# Nanobody replacements against an Actinomycetota DUF2017 family protein

Target, a DUF2017 family protein from an Actinomycetota bacterium: MGDDAKRGFGTTVTSHGPVTRNEDGTYILNVERSDRELLNQLFGQFREVLTDGQDSDTVKRLFPTAYHQDPAHDEEYQRLMRSELLTSHVHSIDHVRELIERTSNDDVLTLAQADLDALMKSTNGIRLLLGTLLAVSEDDHDDIDESDPTFGQHQLYGYLGWLLDWMVTAQAGIFPVTDDSPG

Starting nanobody (VHH): QVQLQESGGGLVQAGGSLRLSCAASGRTISNYAMGWFRQAPGKEREFVATISGISDSTYYTDSVKGRFTISRDNAKNTVYLQMNSLKPDDTAVYYCAAIVSVFRRYTVPENYDYWGQGTQVTVSS

Predicted complex (target, then binder):
């Protein structure tokens, strides 16, 4: 058990996973409170990146190029779409942050579909920003060791990817099944 | 706002040790990446060490690896730099810094949001 002394990403997960779908169409988010607090802080940081206006290459992935052969048209597209896309992300972030803050004392969170949608969108936005940073610094995606200055950011990237995979799985209607579920 | 205050600097013989402390106030720094930087006279401020707020992973510039250790005590809202086997080339003003965003590189001083005032370390031969 060589656990991280301060904080373990990928906390112990039961056979049910961190996100499951109920038959009534709601979802359960079952991650530790410390993970939810971390997510809330990450969403706050993401919000700051989007609203700071000093954005450089780190936000480019959020605003895809539409006119590759016509830079003048692409500049116009970027200008027009930036406000709309930023507003959409900020609304999703504010939604999720309010949810997390008002449920901070709950053991698990019950999510309506709109809650899950906002969580997925905001989490994916964070992953895209981290991916841009990490792609510039990576020589080999398979083997990042603790001596890399971005090691912690790689761990976070993996954790958010793992969480997103479970959210996608739960939304597709796949209910987790365990061998030790007696019924 | 985060306020950072370094302490523990001073004069030490080559081969000696010092422990720098960086006390933070204003906000809890448990989820911040923290860095130590140093500046010798006439030189640019350079990266020394960082500790991630995410996993407490650490990274050091090559010239201090194996000699310096960065650590964090969240209960005291404090970051430390244990400096062993000090050399005259380690003489500098040492700065503690904090970075809020996980979306930036931690070895680049221009990325840090909050800075202490610095503490002088002088290593005599």

The target site combined helices around Q41–V49, I126–L133 and F151–L156 with neighbouring loops, including E146–T150. The nanobody's CDR1 met target Q41, its CDR2 lay along S147–L156, and its CDR3 reached among the helices.

All structures and binding outcomes here came from computer prediction, not measurement. Numbering runs sequentially along each chain, without an antibody scheme. Every replacement was in the nanobody, and each step was built on and compared with the best design so far.

## Step 1: S30R/Y106F

With S30R/Y106F, the modelled interface deteriorated. S30 in CDR1 had made no consistent contact, while Y106 in CDR3 had rested against target Q153. The pair added a positive charge and removed a hydroxyl, but the variant could not be placed reliably, leaving the cause open.

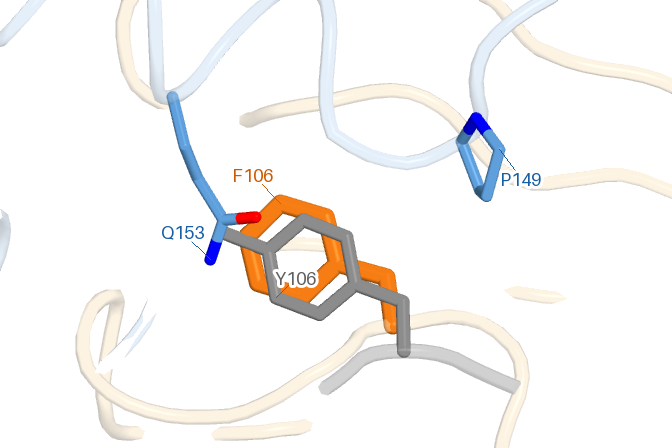
Y106F near target P149 and Q153, with the old side chain gray, the new one orange and target residues blue. Each close-up shows one of several predicted models, with close polar atoms joined by dashes; the text counts only contacts that most of the models share.

## Step 2: S101H/R104A

S101H/R104A underperformed in silico. In CDR3, S101 had grazed target Q45, and the backbone of R104 had hydrogen-bonded to target Q153. Alanine can make that bond too, so the lost arginine side chain or the bulkier histidine may have mattered. No dependable binding geometry emerged to distinguish them.

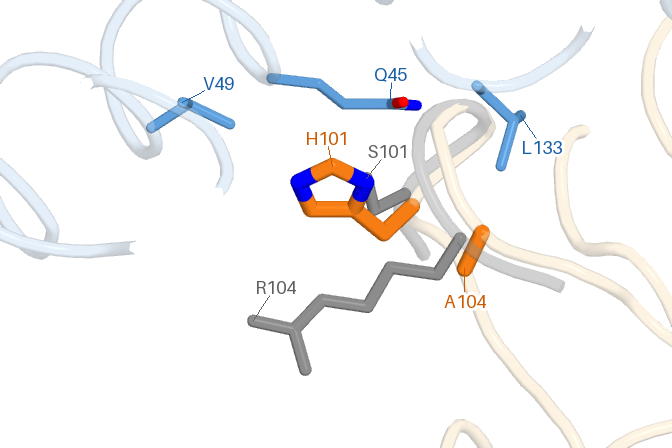
S101H/R104A with target Q45, V49 and L133.

## Step 3: R105D/Y106D

R105D/Y106D was predicted to bind much more weakly. R105 had leaned on target L133 and Y106 on target Q153, and the variant's position was uncertain. Two short, acidic side chains probably covered these surfaces poorly and were costly to draw out of water.

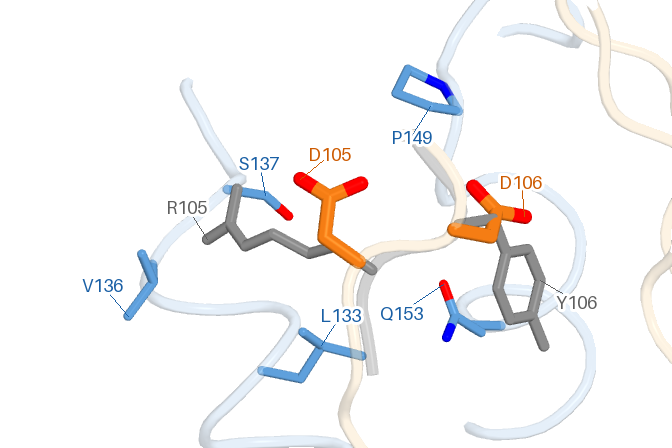
R105D/Y106D laid onto the earlier design's pose, near target L133, P149 and Q153.

## Step 4: F103D

F103D made the modelled interaction far weaker. The CDR3 phenylalanine had nestled among target Q45, F46, V49, I126, L129 and L130, a mostly hydrophobic pocket. With aspartate, no convincing complex formed. This single replacement suggested that the pocket needed nonpolar bulk and could not accommodate a small, charged group.

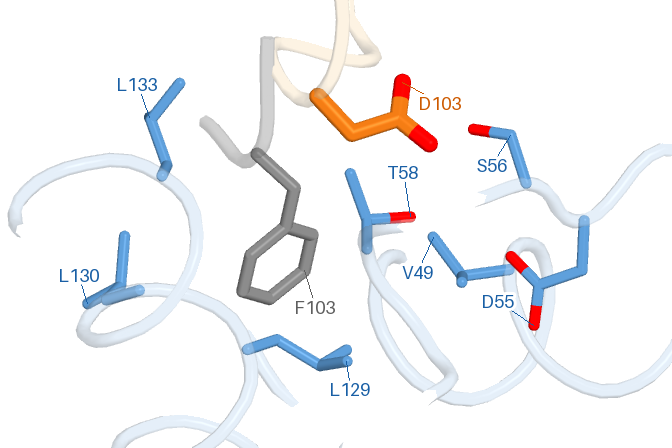
F103D laid onto the earlier design's pose, near target V49, L129, L130 and L133.

## Step 5: I54L/F103Q

I54L/F103Q underperformed badly in silico and had no reliable placement. I54 in CDR2 had touched target F9, G152, Q153 and L156. Leucine preserved its hydrophobic character, whereas glutamine offered a polar amide to the oily pocket of F103. The latter was the likelier cause, although the two were not separated.

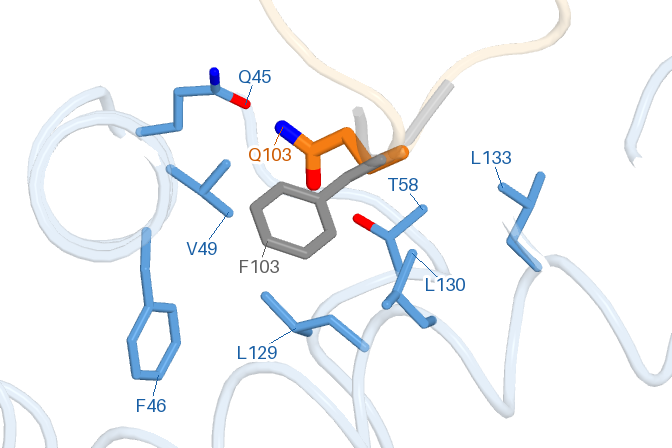
F103Q laid onto the earlier design's pose, near target F46, V49, L129 and L130.

## Step 6: S30K/S52R

The modelled interface deteriorated sharply with S30K/S52R. S30 had lacked a regular partner, and S52 in CDR2 had just brushed target G152. Arginine may have been too long for that close approach, but the binding geometry was unresolved and the lysine could also have contributed.

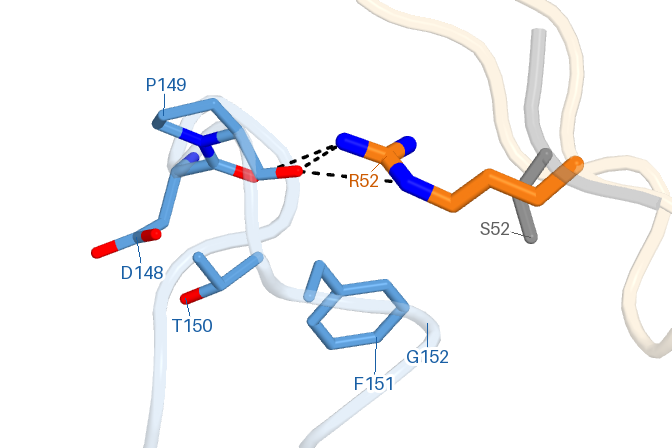
S52R beside target D148 through G152.

## Step 7: V100Q/R105T

V100Q/R105T outperformed the starting design in silico. In CDR3, Q100 kept the backbone hydrogen bond that valine had made to target Q45. The shorter T105 only skimmed target L133, and nanobody S57 lost its contact with target F151. These contacts did not explain the gain. The variant became the best design so far.

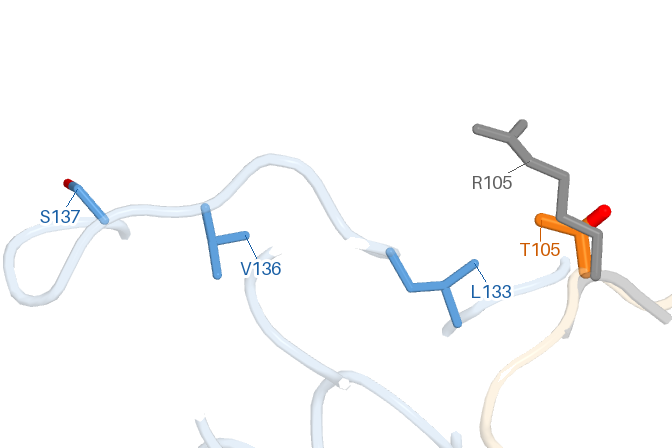
R105T near target L133, V136 and S137.

## Step 8: Y106F/T107I

Y106F/T107I weakened the modelled interaction. F106 still lay against target Q153, but I107 made only glancing contact with target P149, where threonine had sat snugly. A new salt bridge between nanobody R104 and target D55 did not rescue the design. Both replacements removed a hydroxyl, so this end of CDR3 may have preferred some polarity.

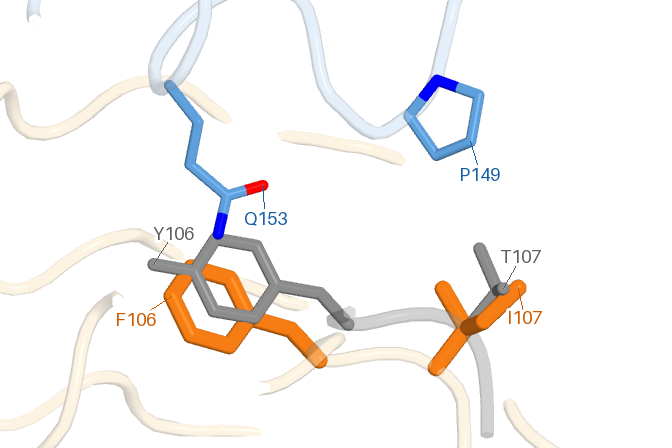
Y106F/T107I with target P149 and Q153.

## Step 9: I54M/S101N

I54M/S101N was predicted to bind more weakly. I54 had been touching target Q153, whereas the flexible methionine scarcely reached target L156. N101, unlike serine, pressed against target Q45 and hydrogen-bonded to its backbone.

The nanobody also shifted. Its F103 gained contact with target L42 and its R104 formed a salt bridge with target D52, but N31 let go of target Q41, and Y106 of target Q153. Those losses apparently outweighed the new bonds.

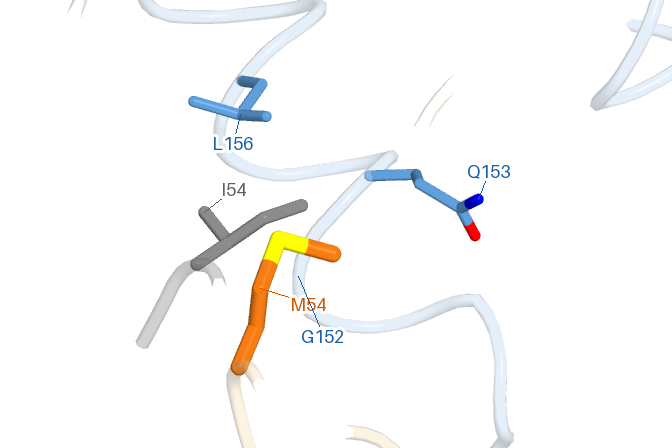
I54M near target G152, Q153 and L156.

## Step 10: I54F/T105R

With I54F/T105R, the modelled interface improved. Position 54 exchanged its contact with target Q153 for one with L38, a suitably nonpolar partner for an aromatic ring. The restored R105 lay along target L133 and hydrogen-bonded to its backbone, which threonine had not done. Either could have helped, and both were carried forward with Q100.

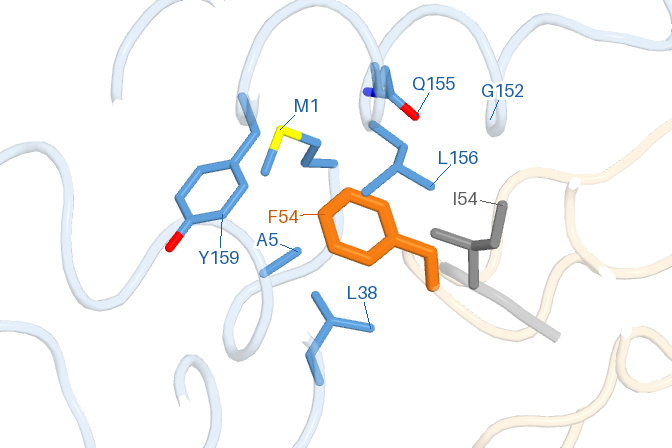
I54F with target L38, G152, Q155, L156 and Y159.

## Step 11: Y106E

Y106E was predicted to bind far more weakly. The tyrosine had covered target Q153, and with glutamate the nanobody found no dependable position. Losing the ring, or bringing a negative charge toward an already acidic target loop, could account for this and would also fit step 3.

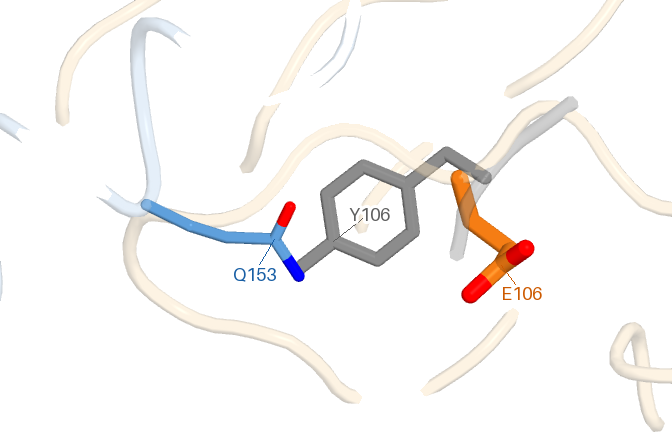
Y106E laid onto the earlier design's pose, beside target Q153.

## Step 12: F54I/S57G

The modelled interaction got weaker with F54I/S57G. Isoleucine settled against target G152 and Q153, giving up the ring's contact with L38. S57 in CDR2 had been hydrogen-bonding to the backbone of target G152, while glycine made no lasting contact. The result was consistent with a preference for F54, though the lost bond could equally explain it.

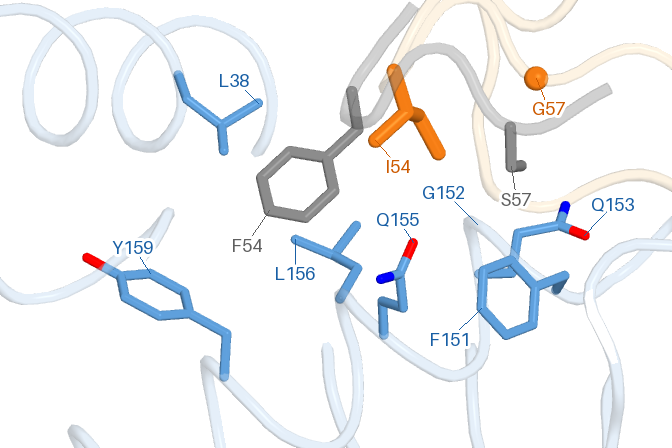
F54I/S57G with target L38, F151, G152 and Q153.

## Step 13: S52D

S52D was predicted to bind more tightly. Aspartate fitted against target G152, which serine had only brushed, and nanobody S57 gained a hydrogen bond to target Q155. No salt bridge appeared, so the benefit probably came from a closer fit of CDR2. D52 joined the best design so far.

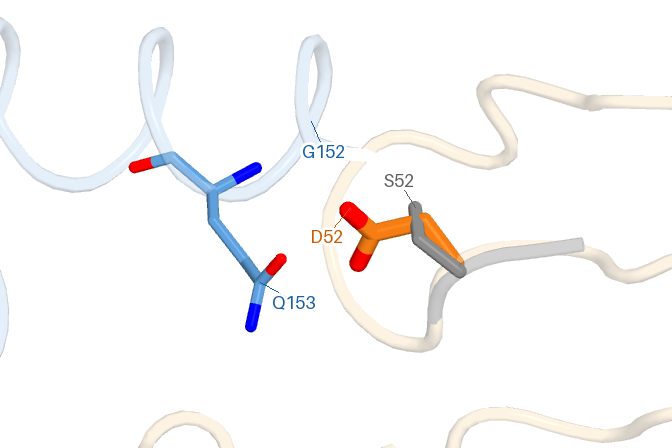
S52D beside target G152 and Q153.

## Step 14: N31T/S55T

N31T/S55T strengthened the modelled interaction. T31 in CDR1 stayed against target Q41 but traded asparagine's hydrogen bond there for one from its own backbone to target Q45. In CDR2, T55 gave up serine's bond to target Q155 and rested on target G152.

Elsewhere in the nanobody, F54 gained contact with target Q41 and Q45, S57 lost its bond to target Q155, and V102 drew away from target L42 and L130. Closer packing around CDR1 and CDR2 plausibly outweighed the losses. Both threonines were kept.

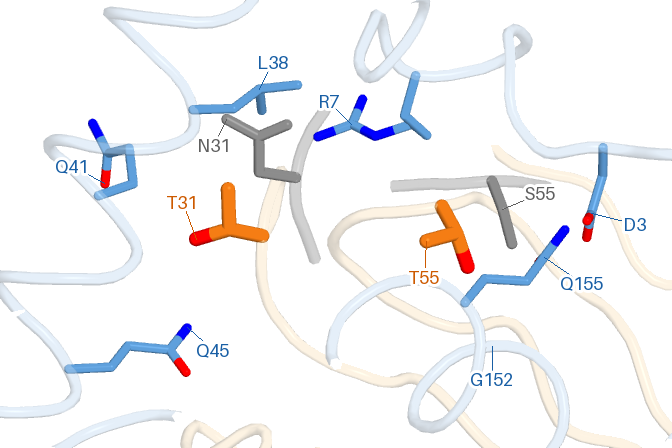
N31T/S55T with target Q41, Q45, G152 and Q155.

## Step 15: S57Q

S57Q left the modelled interface essentially unchanged. Serine had lightly touched target F151, G152 and Q155, while the longer glutamine lay firmly against them and hydrogen-bonded to Q155. The cost of immobilising a flexible side chain may have cancelled the benefit. S57 stayed.

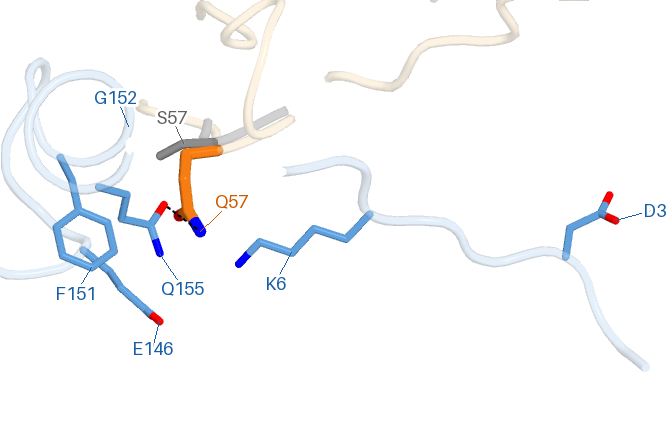
S57Q near target F151, G152 and Q155.

## Step 16: G53D

G53D underperformed by a wide margin in silico. Neither residue at this CDR2 position made sustained contact with the target. However, nanobody T31 lost its hold on target Q41 and Q45, Y32 engaged them instead, and nanobody D52 left target G152. The harm was probably indirect, with glycine allowing a loop shape or tight fit that aspartate disturbed.

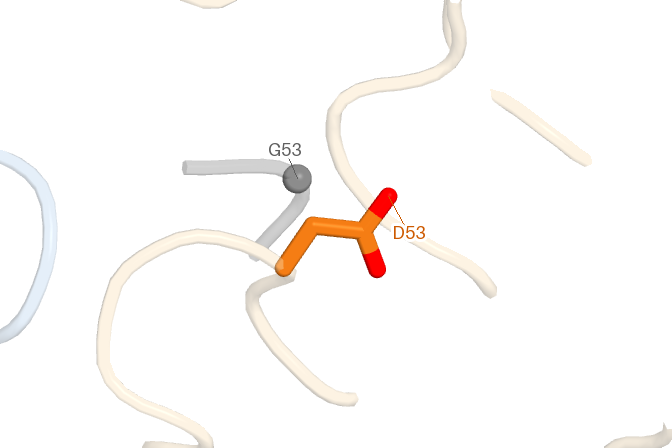
G53D, with no target residue close enough to be drawn.

## Step 17: D52K/T55K

With D52K/T55K, the modelled interaction became much weaker. Both original residues had sat against target G152, and the variant could not be placed with confidence. As with arginine in step 6, long, positively charged side chains may have crowded this spot, despite the acidic target loop nearby.

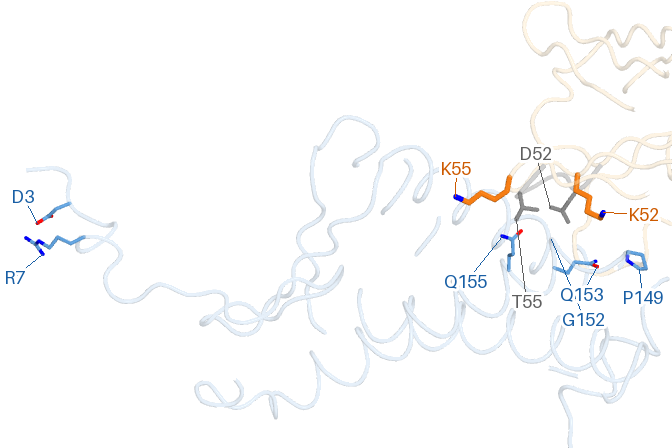
D52K/T55K with target P149, G152, Q153 and Q155.

## Step 18: D52N/F103P

D52N/F103P caused a large deterioration of the modelled interface, leaving no trustworthy binding geometry. Asparagine kept roughly the shape of aspartate beside target G152. Proline removed the ring from the hydrophobic pocket and constrained the CDR3 backbone, making it the likelier cause, although D52N was never tested alone.

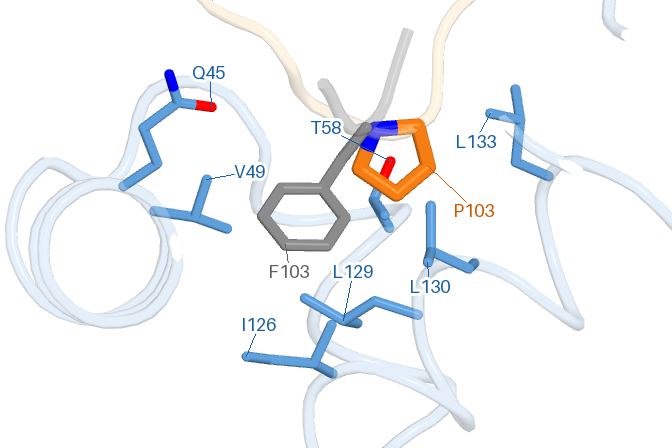
F103P laid onto the earlier design's pose, near target V49, I126, L129 and L130.

## The final design

The best design overall came from step 14 and carried N31T/S52D/I54F/S55T/V100Q. It far outperformed the starting nanobody in silico, and its interface was predicted with confidence.

Final nanobody: QVQLQESGGGLVQAGGSLRLSCAASGRTISTYAMGWFRQAPGKEREFVATIDGFTDSTYYTDSVKGRFTISRDNAKNTVYLQMNSLKPDDTAVYYCAAIQSVFRRYTVPENYDYWGQGTQVTVSS

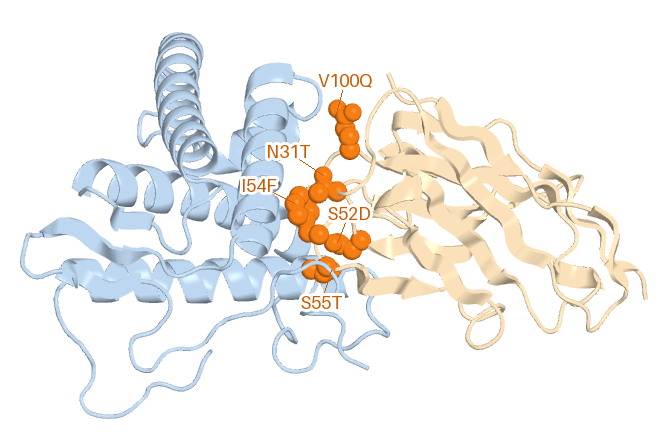
The final complex, with the target pale blue, the nanobody pale orange and side chains that differ from the start as orange spheres.

## What this target wants from a binder

The predictions favored a large hydrophobic side chain in the pocket lined by target F46, V49, I126, L129 and L130, supplied here by F103. Around it, the CDR3 backbone at Q100, V102 and R104 hydrogen-bonded to target Q45 and Q153. Nanobody Y106 covered target Q153, T107 and Y59 met target P149, and R104 paired with target D55. R105 added contact with target L133, although one improved design had lacked it.

In CDR2, the models favored compact side chains against target G152, namely D52 and T55, with glycine retained at 53. They also favored an aromatic F54 against target L38, Q41, L42, Q45 and L156, and a small, polar T31 in CDR1 beside target Q41. Of the retained replacements, only S52D was shown to help on its own.

The predictions argued against charged, polar or proline residues at nanobody position 103, acids at 53 or 106, and long basic side chains at 52 or 55, though some of this evidence came from paired replacements. An extra hydrogen bond or salt bridge did not guarantee tighter predicted binding, and preserving the fit of all three loops appeared to matter more.